Tuning a helical minibinder against a Leptospira weilii protein

The starting design was a 63-residue minibinder that laid both of its helices against the target, an Immunity protein 35 domain-containing protein from Leptospira weilii (the sequence used may be a single domain of it). Every structure and outcome here came from computer prediction, and none was measured at the bench.

Target sequence: MDLIAATEVAKQFIARQNTHDLALNGIPLEHGHVFSFNYNSAKYLSTNKFSDMLVGHGPCLIDKSTEEVIEYGSAFSVEHAVQDYCLKMGYIKTNPT

Starting design: MTKLERIESAERFAIEKLEEYKQLIEETADDSEENVAFRARVRKAIKELERSVPEFAEAAAAQ

A model of the two together, with the target as the first chain:
Amino acid sequence: MDLIAATEVAKQFIARQNTHDLALNGIPLEHGHVFSFNYNSAKYLSTNKFSDMLVGHGPCLIDKSTEEVIEYGSAFSVEHAVQDYCLKMGYIKTNPT
Amino acid sequence: MTKLERIESAERFAIEKLEEYKQLIEETADDSEENVAFRARVRKAIKELERSVPEFAEAAAAQ
Repeated sequence: MDLIAATEVAKQFIARQNTHDLALNGIPLEHGHVFSFNYNSAKYLSTNKFSDMLVGHGPCLIDKSTEEVIEYGSAFSVEHAVQDYCLKMGYIKTNPT
Repeated sequence: MTKLERIESAERFAIEKLEEYKQLIEETADDSEENVAFRARVRKAIKELERSVPEFAEAAAAQ
């Protein structure tokens, strides 16, 4: 899966949400076995007004091999989400101390 | 990363996120309907973040 395909998966994911006013915030970022992406309300991305900002969501990942979107909660940074997912899937191993 | 380092990293990220939310509340502290509604959404996000931090720390420590 390349960046173009990851971008299309991310766009389709946000289009399927219960609201139709979401847009990608930048392009997906590659982290070896996964991409990450960010989104917000399309209005916020155009206005930069805080009152238009979506808050409370966490990072989203795309598995490069399964093409599945994985949602993480707001307590996860992108880095923590990537590590947690890739360890769970066996893509990486726990670093020795 | 060790278990302790993962727990500390999770706590540091959560503190920084809470400070960002607090800043958003302060920067929108007027009586406009849109900012009143926005601050309510931010307070809900704070509550959800505070509730979820123990679960994340537990998952990180279990590795």

At one end of the site, the binder's Leu24, Glu27, Thr28 and Phe38 gathered around target Phe50. Nearby, binder Arg41 hydrogen-bonded to the target backbone and binder Ala45 rested on target Val55. Further along, the binder's Phe13, Leu49 and Phe56 covered the target loop from Ala75 to Ser77, and binder Ser9 hydrogen-bonded to target His80.

The first step put tyrosine in place of Phe13, on the binder's first helix, and predicted binding was essentially unchanged. Either ring lay against target Ala75, Phe76 and Ser77, so the added hydroxyl seemed to be accommodated without contributing anything. The starting design remained the running best.

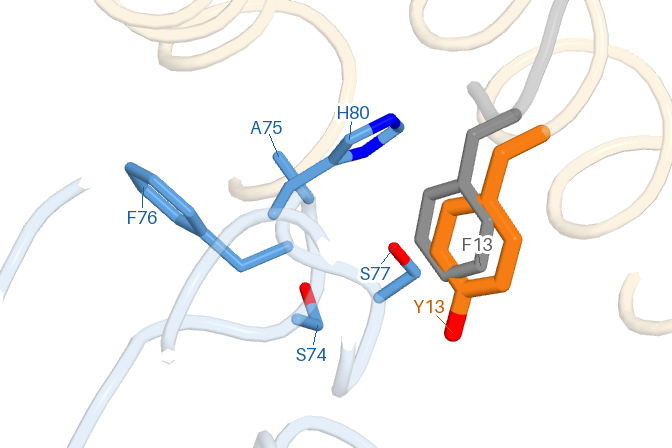
Tyrosine (orange) in place of binder Phe13 (gray), with target Ser74 to Ser77 and His80 in blue. In every panel, a dashed line is a polar contact in that particular model; a bond that most other predictions lack is treated as absent in the text.

Methionine in place of Phe13, together with isoleucine in place of Phe56 on the second helix, greatly reduced predicted binding. Both phenylalanines had covered target Ala75 and Phe76, and without them the binder could not be placed reliably. The replacements were still hydrophobic, which suggested that ring shape mattered, although the loss could not be assigned to either one.

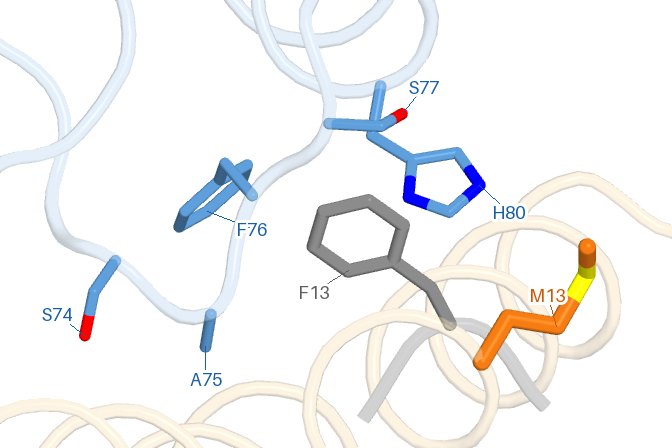
Methionine in place of Phe13, overlaid on the earlier pose beside target Ala75, Phe76 and Ser77.

With aspartate in place of Phe13 as its only substitution, the next variant underperformed badly in silico. No dependable binding arrangement emerged. A short, charged side chain probably could not cover target Ala75 and Phe76 as the ring had, and it would be costly to strip of water there.

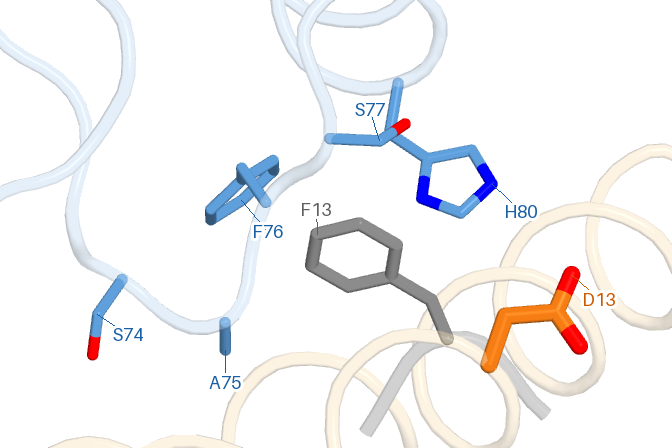
Aspartate in place of Phe13, superimposed on the earlier pose near target Ser74 to Ser77 and His80.

Asparagine in place of Ala45, on the second helix, reduced predicted binding. The alanine methyl had sat on target Val55, whereas the variant's position on the target was uncertain. A reasonable inference was that this close, nonpolar contact suited a small side chain better than a larger polar amide.

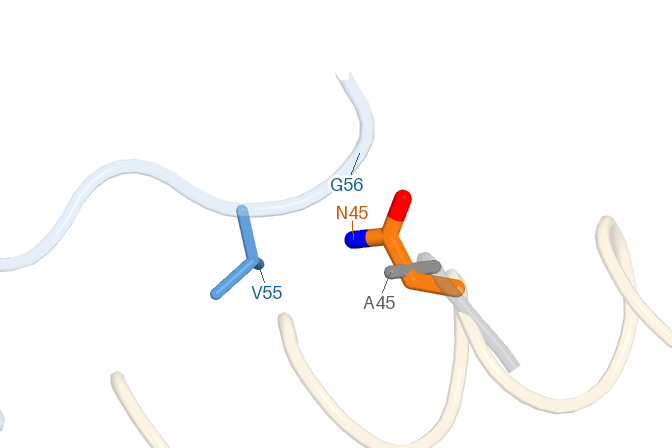
Asparagine in place of Ala45, next to target Val55 and Gly56.

The next step combined leucine in place of Arg41 with arginine in place of Gln63, and predicted binding was sharply reduced. From the second helix, Arg41 had hydrogen-bonded to the backbone of target Ser51 and Met53. At the binder's C-terminus, Gln63 had bonded to target Asp84 and touched target Leu87. The variant gave no trustworthy complex. A leucine side chain cannot donate hydrogen bonds, but this step alone could not separate the two substitutions.

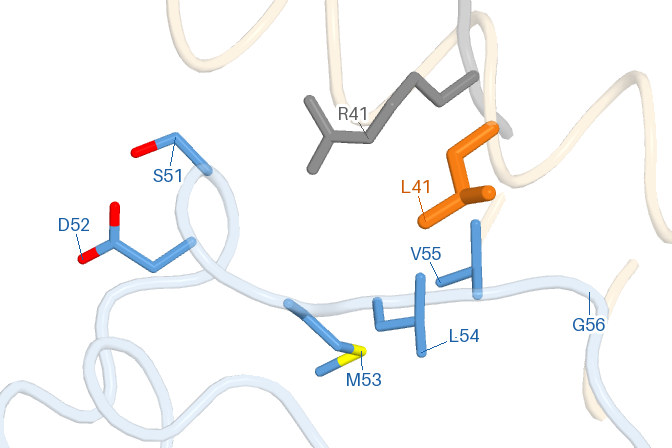
Leucine in place of Arg41, laid onto the earlier pose alongside target Ser51 to Gly56.

Tyrosines in place of both Glu34 and Phe38, on the second helix, underperformed the running best in silico. Glu34 had formed a salt bridge with target Lys49 and a hydrogen bond to target Ser51, while Phe38 had nestled against target Phe50, Ser51 and Val55. The new arrangement was too uncertain to read. Losing the charge, crowding the site or pushing a hydroxyl against a nonpolar surface might each have contributed.

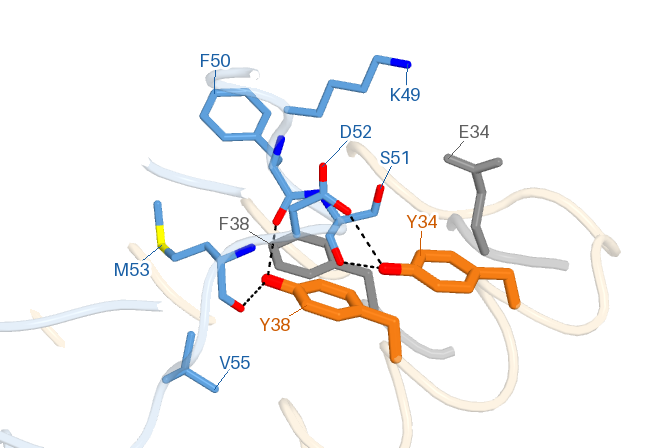
Tyrosines in place of Glu34 and Phe38, with target Lys49 to Met53 and Val55.

Glutamate in place of Lys3, at the start of the first helix, improved predicted binding. The lysine had made no lasting contact, and the glutamate only grazed target Thr94 and Asn95. Elsewhere, the binder's Arg6, Ala10 and Ala14 gained packing on target Gln83, His80 and Ala75 respectively, while binder Phe56 left target His80. A negative charge often stabilizes the N-terminal end of a helix, which may have helped this one settle onto the target. This variant became the running best.

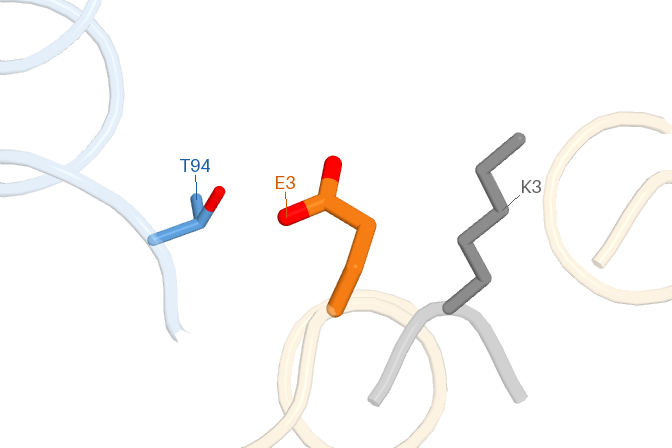
Glutamate in place of Lys3, near target Thr94.

On that background, isoleucine in place of Arg41 reduced predicted binding by a wide margin. The binder no longer had a well-defined position on the target. This time the arginine was changed alone, supporting the idea that its reach and its hydrogen bonds to the target backbone were important. Neither isoleucine nor the earlier leucine could supply those.

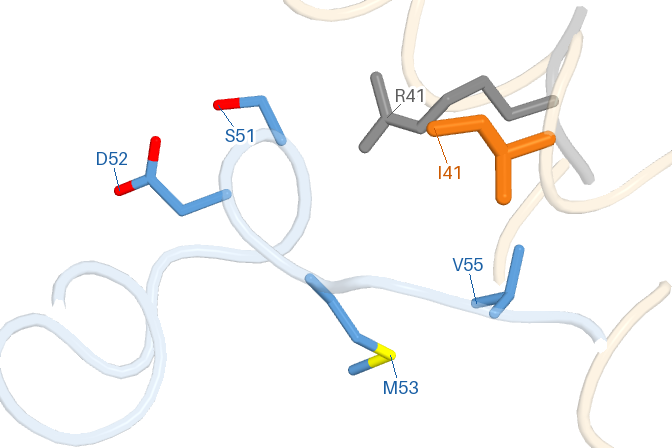
Isoleucine in place of Arg41, overlaid on the earlier pose with target Ser51, Asp52, Met53 and Val55.

Predicted binding stayed about level with glutamine in place of Glu27, on the first helix. Both side chains leaned on target Phe50, suggesting that this contact depended more on their shared length than on charge. The running best kept its glutamate.

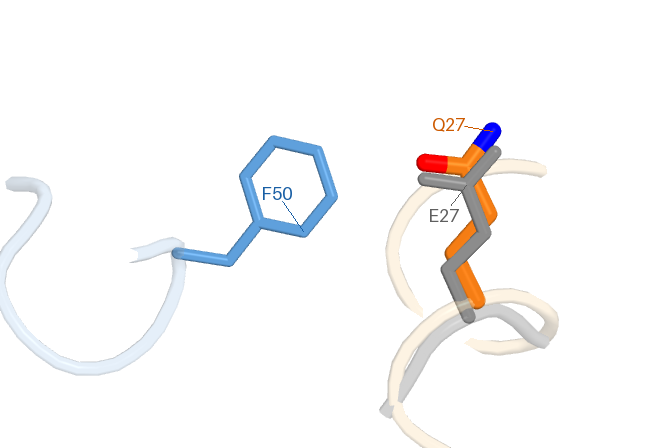
Glutamine in place of Glu27, beside target Phe50.

A variant with glycine in place of Ala14, also on the first helix, underperformed in silico. Removing the methyl group removed the contact with target Ala75. Glycine also favors helices much less than alanine does, so both packing and helix stability may have suffered.

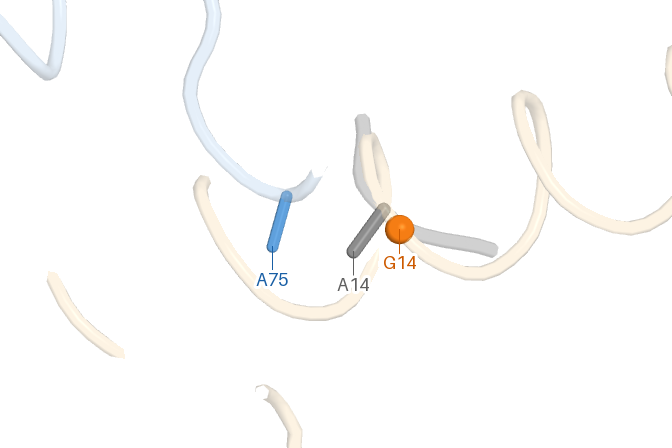
Glycine in place of Ala14, opposite target Ala75.

Methionine in place of Ala10, one helical turn away, greatly improved predicted binding. The alanine had reached only target His80, while the methionine lay against target Phe76 as well. Its long, flexible, nonpolar side chain probably filled space beside those rings that a methyl group had left open. The substitution joined Glu3 in the running best.

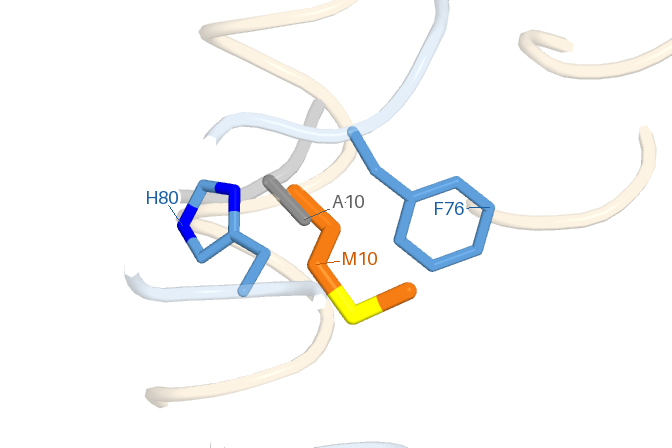
Methionine in place of Ala10, with target Phe76 and His80.

The following step put serine in place of Met1, leucine in place of Arg6 and isoleucine in place of Phe13, and the result underperformed heavily in silico. At the binder's N-terminus, Met1 had shared a backbone hydrogen bond with target Asn95, whereas serine touched target Thr97. On the first helix, Arg6 had lain on target Gln83 and Leu87, whereas leucine met target His80. Isoleucine kept the ring's contacts with target Ser77 and His80 but lost Ala75 and Phe76.

Binder Leu24 gained contact with target Met53, but the binder's Thr2 and Tyr21 came off target Thr97 and Val55, and its Ser9 lost the bond to target His80. The result fitted a preference for a ring at binder position 13, though the other substitutions may have shared the blame.

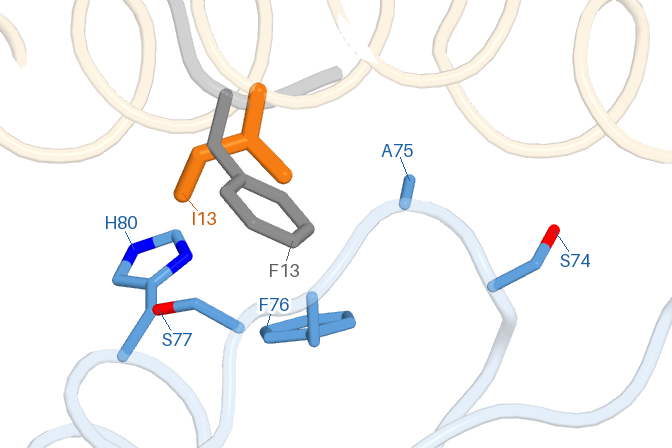
Isoleucine in place of Phe13, with target Ser74 to Ser77 and His80.

Tyrosine in place of Phe13, glycine in place of Glu48 and valine in place of Leu49 together outperformed the running best in silico. Tyrosine kept the ring's contacts with target Ala75, Phe76, Ser77 and His80. On the second helix, position 48 had no regular contact before or after, while valine touched target Ser74 as well as the Ala75 that leucine had covered.

The surrounding contacts also shifted. Binder Tyr21 traded a hydrogen bond to the backbone of target Gly56 for one to target Ser74, and the binder's Leu24 and Phe38 picked up target Met53. Its Ala14 and Val42 lost touch with target Ala75 and Val55 respectively. Tyrosine alone had been neutral on an earlier background, so no single substitution could take the credit. All three were carried forward.

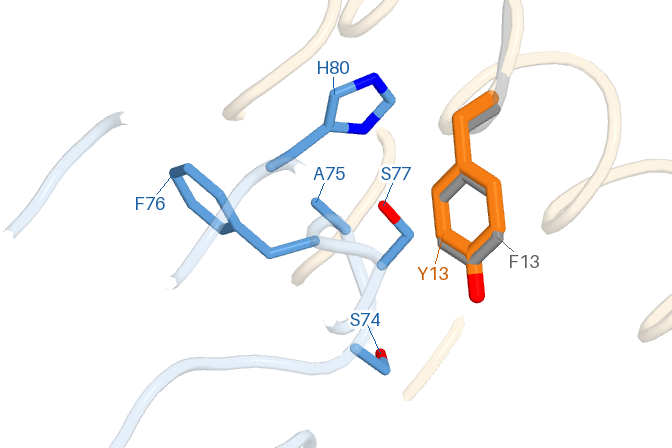
Tyrosine in place of Phe13, shown with target Ser74, Ala75, Phe76, Ser77 and His80.

Threonine in place of Ile15, on the first helix, left predicted binding about the same. Neither residue engaged the target consistently, which probably explained the tolerance, and binder Glu3 lost its light contact with target Thr94 at no evident cost. The substitution was not kept.

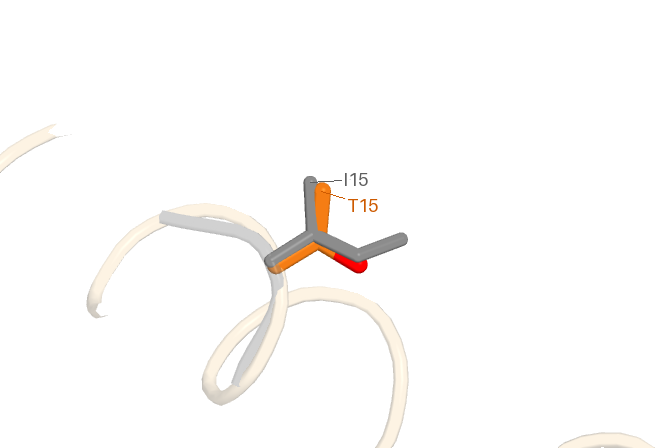
Threonine in place of Ile15, with no target residue close enough to be drawn.

Predicted binding was strongly reduced by serine in place of Tyr21 combined with proline in place of Phe38. From the first helix, Tyr21 had rested on target Val55 and bonded to target Ser74, and serine reached neither. Proline still touched target Phe50 and Ser51 but not Met53.

The binder's Asn35, Arg39 and Val42 moved into contact with target Phe50 as its Glu27 left that ring. Binder Leu24 also lost target Met53, and binder Arg41 lost its bond to the backbone of target Ser51. Proline may have distorted the second helix, but its effect could not be separated from the loss of the tyrosine.

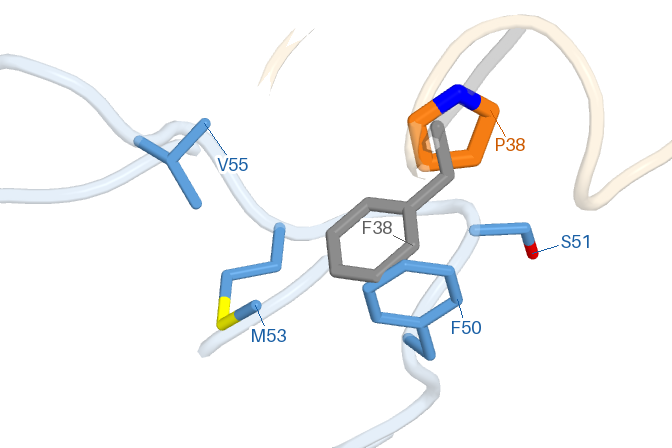
Proline in place of Phe38, with target Phe50, Ser51, Met53 and Val55.

Leucine in place of Ile7 on the first helix, with arginine in place of Pro54 on the second, improved predicted binding. Neither position held a steady contact before or after, and the only gain was binder Val42 returning to target Val55, so the contacts explained little. Both new residues are better helix formers than those they replaced, which may have steadied the scaffold. The pair entered the running best.

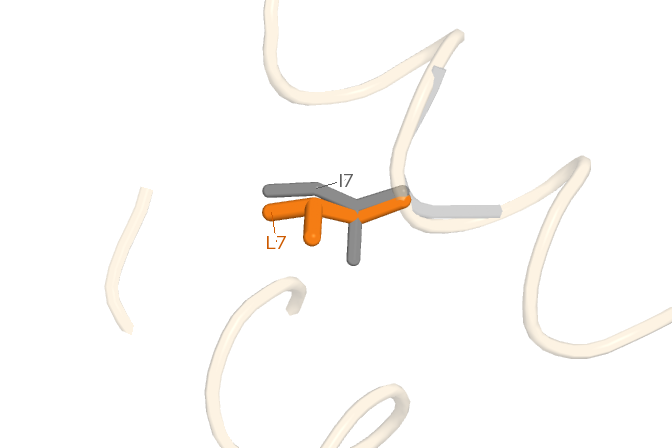
Leucine in place of Ile7, with no target residue near enough to show.

A step with aspartate in place of Glu27, isoleucine in place of Asn35 and arginine in place of Ala45 underperformed severely in silico. The shorter aspartate no longer reached target Phe50, while position 35, on the second helix, only brushed target Ser51 either way. Arginine kept the contact with target Val55, added target Gly56 and hydrogen-bonded to target Ser74.

However, the binder's Phe38, Val49 and Phe56 lost their contacts with target Ser51, Ser74 and Ala75 respectively. A bulky residue at position 45 may have propped the second helix away from the target. That would agree with the earlier asparagine result, although arginine was never tested alone.

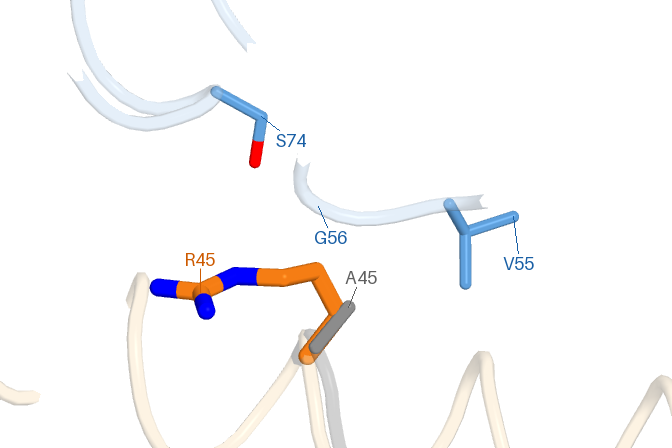
Arginine in place of Ala45, with target Val55, Gly56 and Ser74.

Phenylalanine in place of Met10, isoleucine in place of Leu24 and serine in place of Asn35 left predicted binding much reduced. The new ring added target Ala75 to the Phe76 and His80 that methionine had touched. Isoleucine held target Phe50 but lost Met53, and serine gave up the faint contact with target Ser51.

Binder Phe56 came off target Ala75 and Phe76, and binder Tyr21 lost its bond to target Ser74. Binder Glu34 gained a hydrogen bond to target Ser51 but came close to the like charge of target Asp52. The rigid ring may have displaced its neighbors, though the three substitutions could not be disentangled, and none was kept.

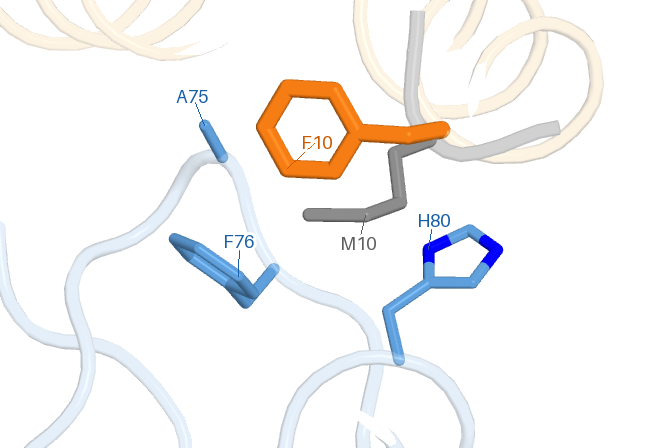
Phenylalanine in place of Met10, with target Ala75, Phe76 and His80.

The best design overall therefore carried Glu3, Leu7, Met10, Tyr13, Gly48, Val49 and Arg54. It far outperformed the starting design in silico, and its interface was predicted with confidence.

Final design: MTELERLESMERYAIEKLEEYKQLIEETADDSEENVAFRARVRKAIKGVERSVREFAEAAAAQ

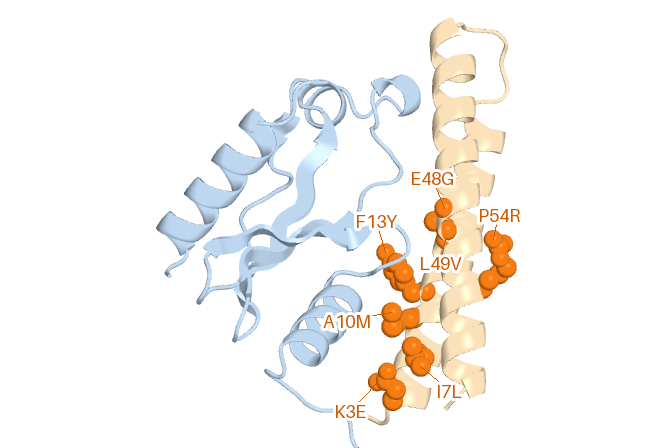
The whole final complex, with the target in pale blue, the binder in pale orange and the side chains that differ from the start as orange spheres.

Taken together, the predictions favored a binder that covered both nonpolar patches on this target. Around target Ala75, Phe76 and His80, that meant an aromatic ring at binder position 13, methionine at 10 and alanine over glycine at 14, supported by the binder's Ser9, Val49 and Phe56. Around target Phe50 and Met53, the best design kept its Leu24, Thr28 and Phe38, and either glutamate or glutamine served at 27. Between the patches, the predictions favored arginine at binder position 41 to bond to the target backbone, a small alanine at 45 against target Val55, and probably tyrosine at 21 to span target Val55 and Ser74.

The changes to avoid were a nonaromatic residue at binder position 13, an aliphatic one at 41, a larger polar one at 45 and probably proline at 38, with the caution that several of these were seen only in combination. New contacts at one position did not guarantee better predicted binding, especially when established ones were lost elsewhere.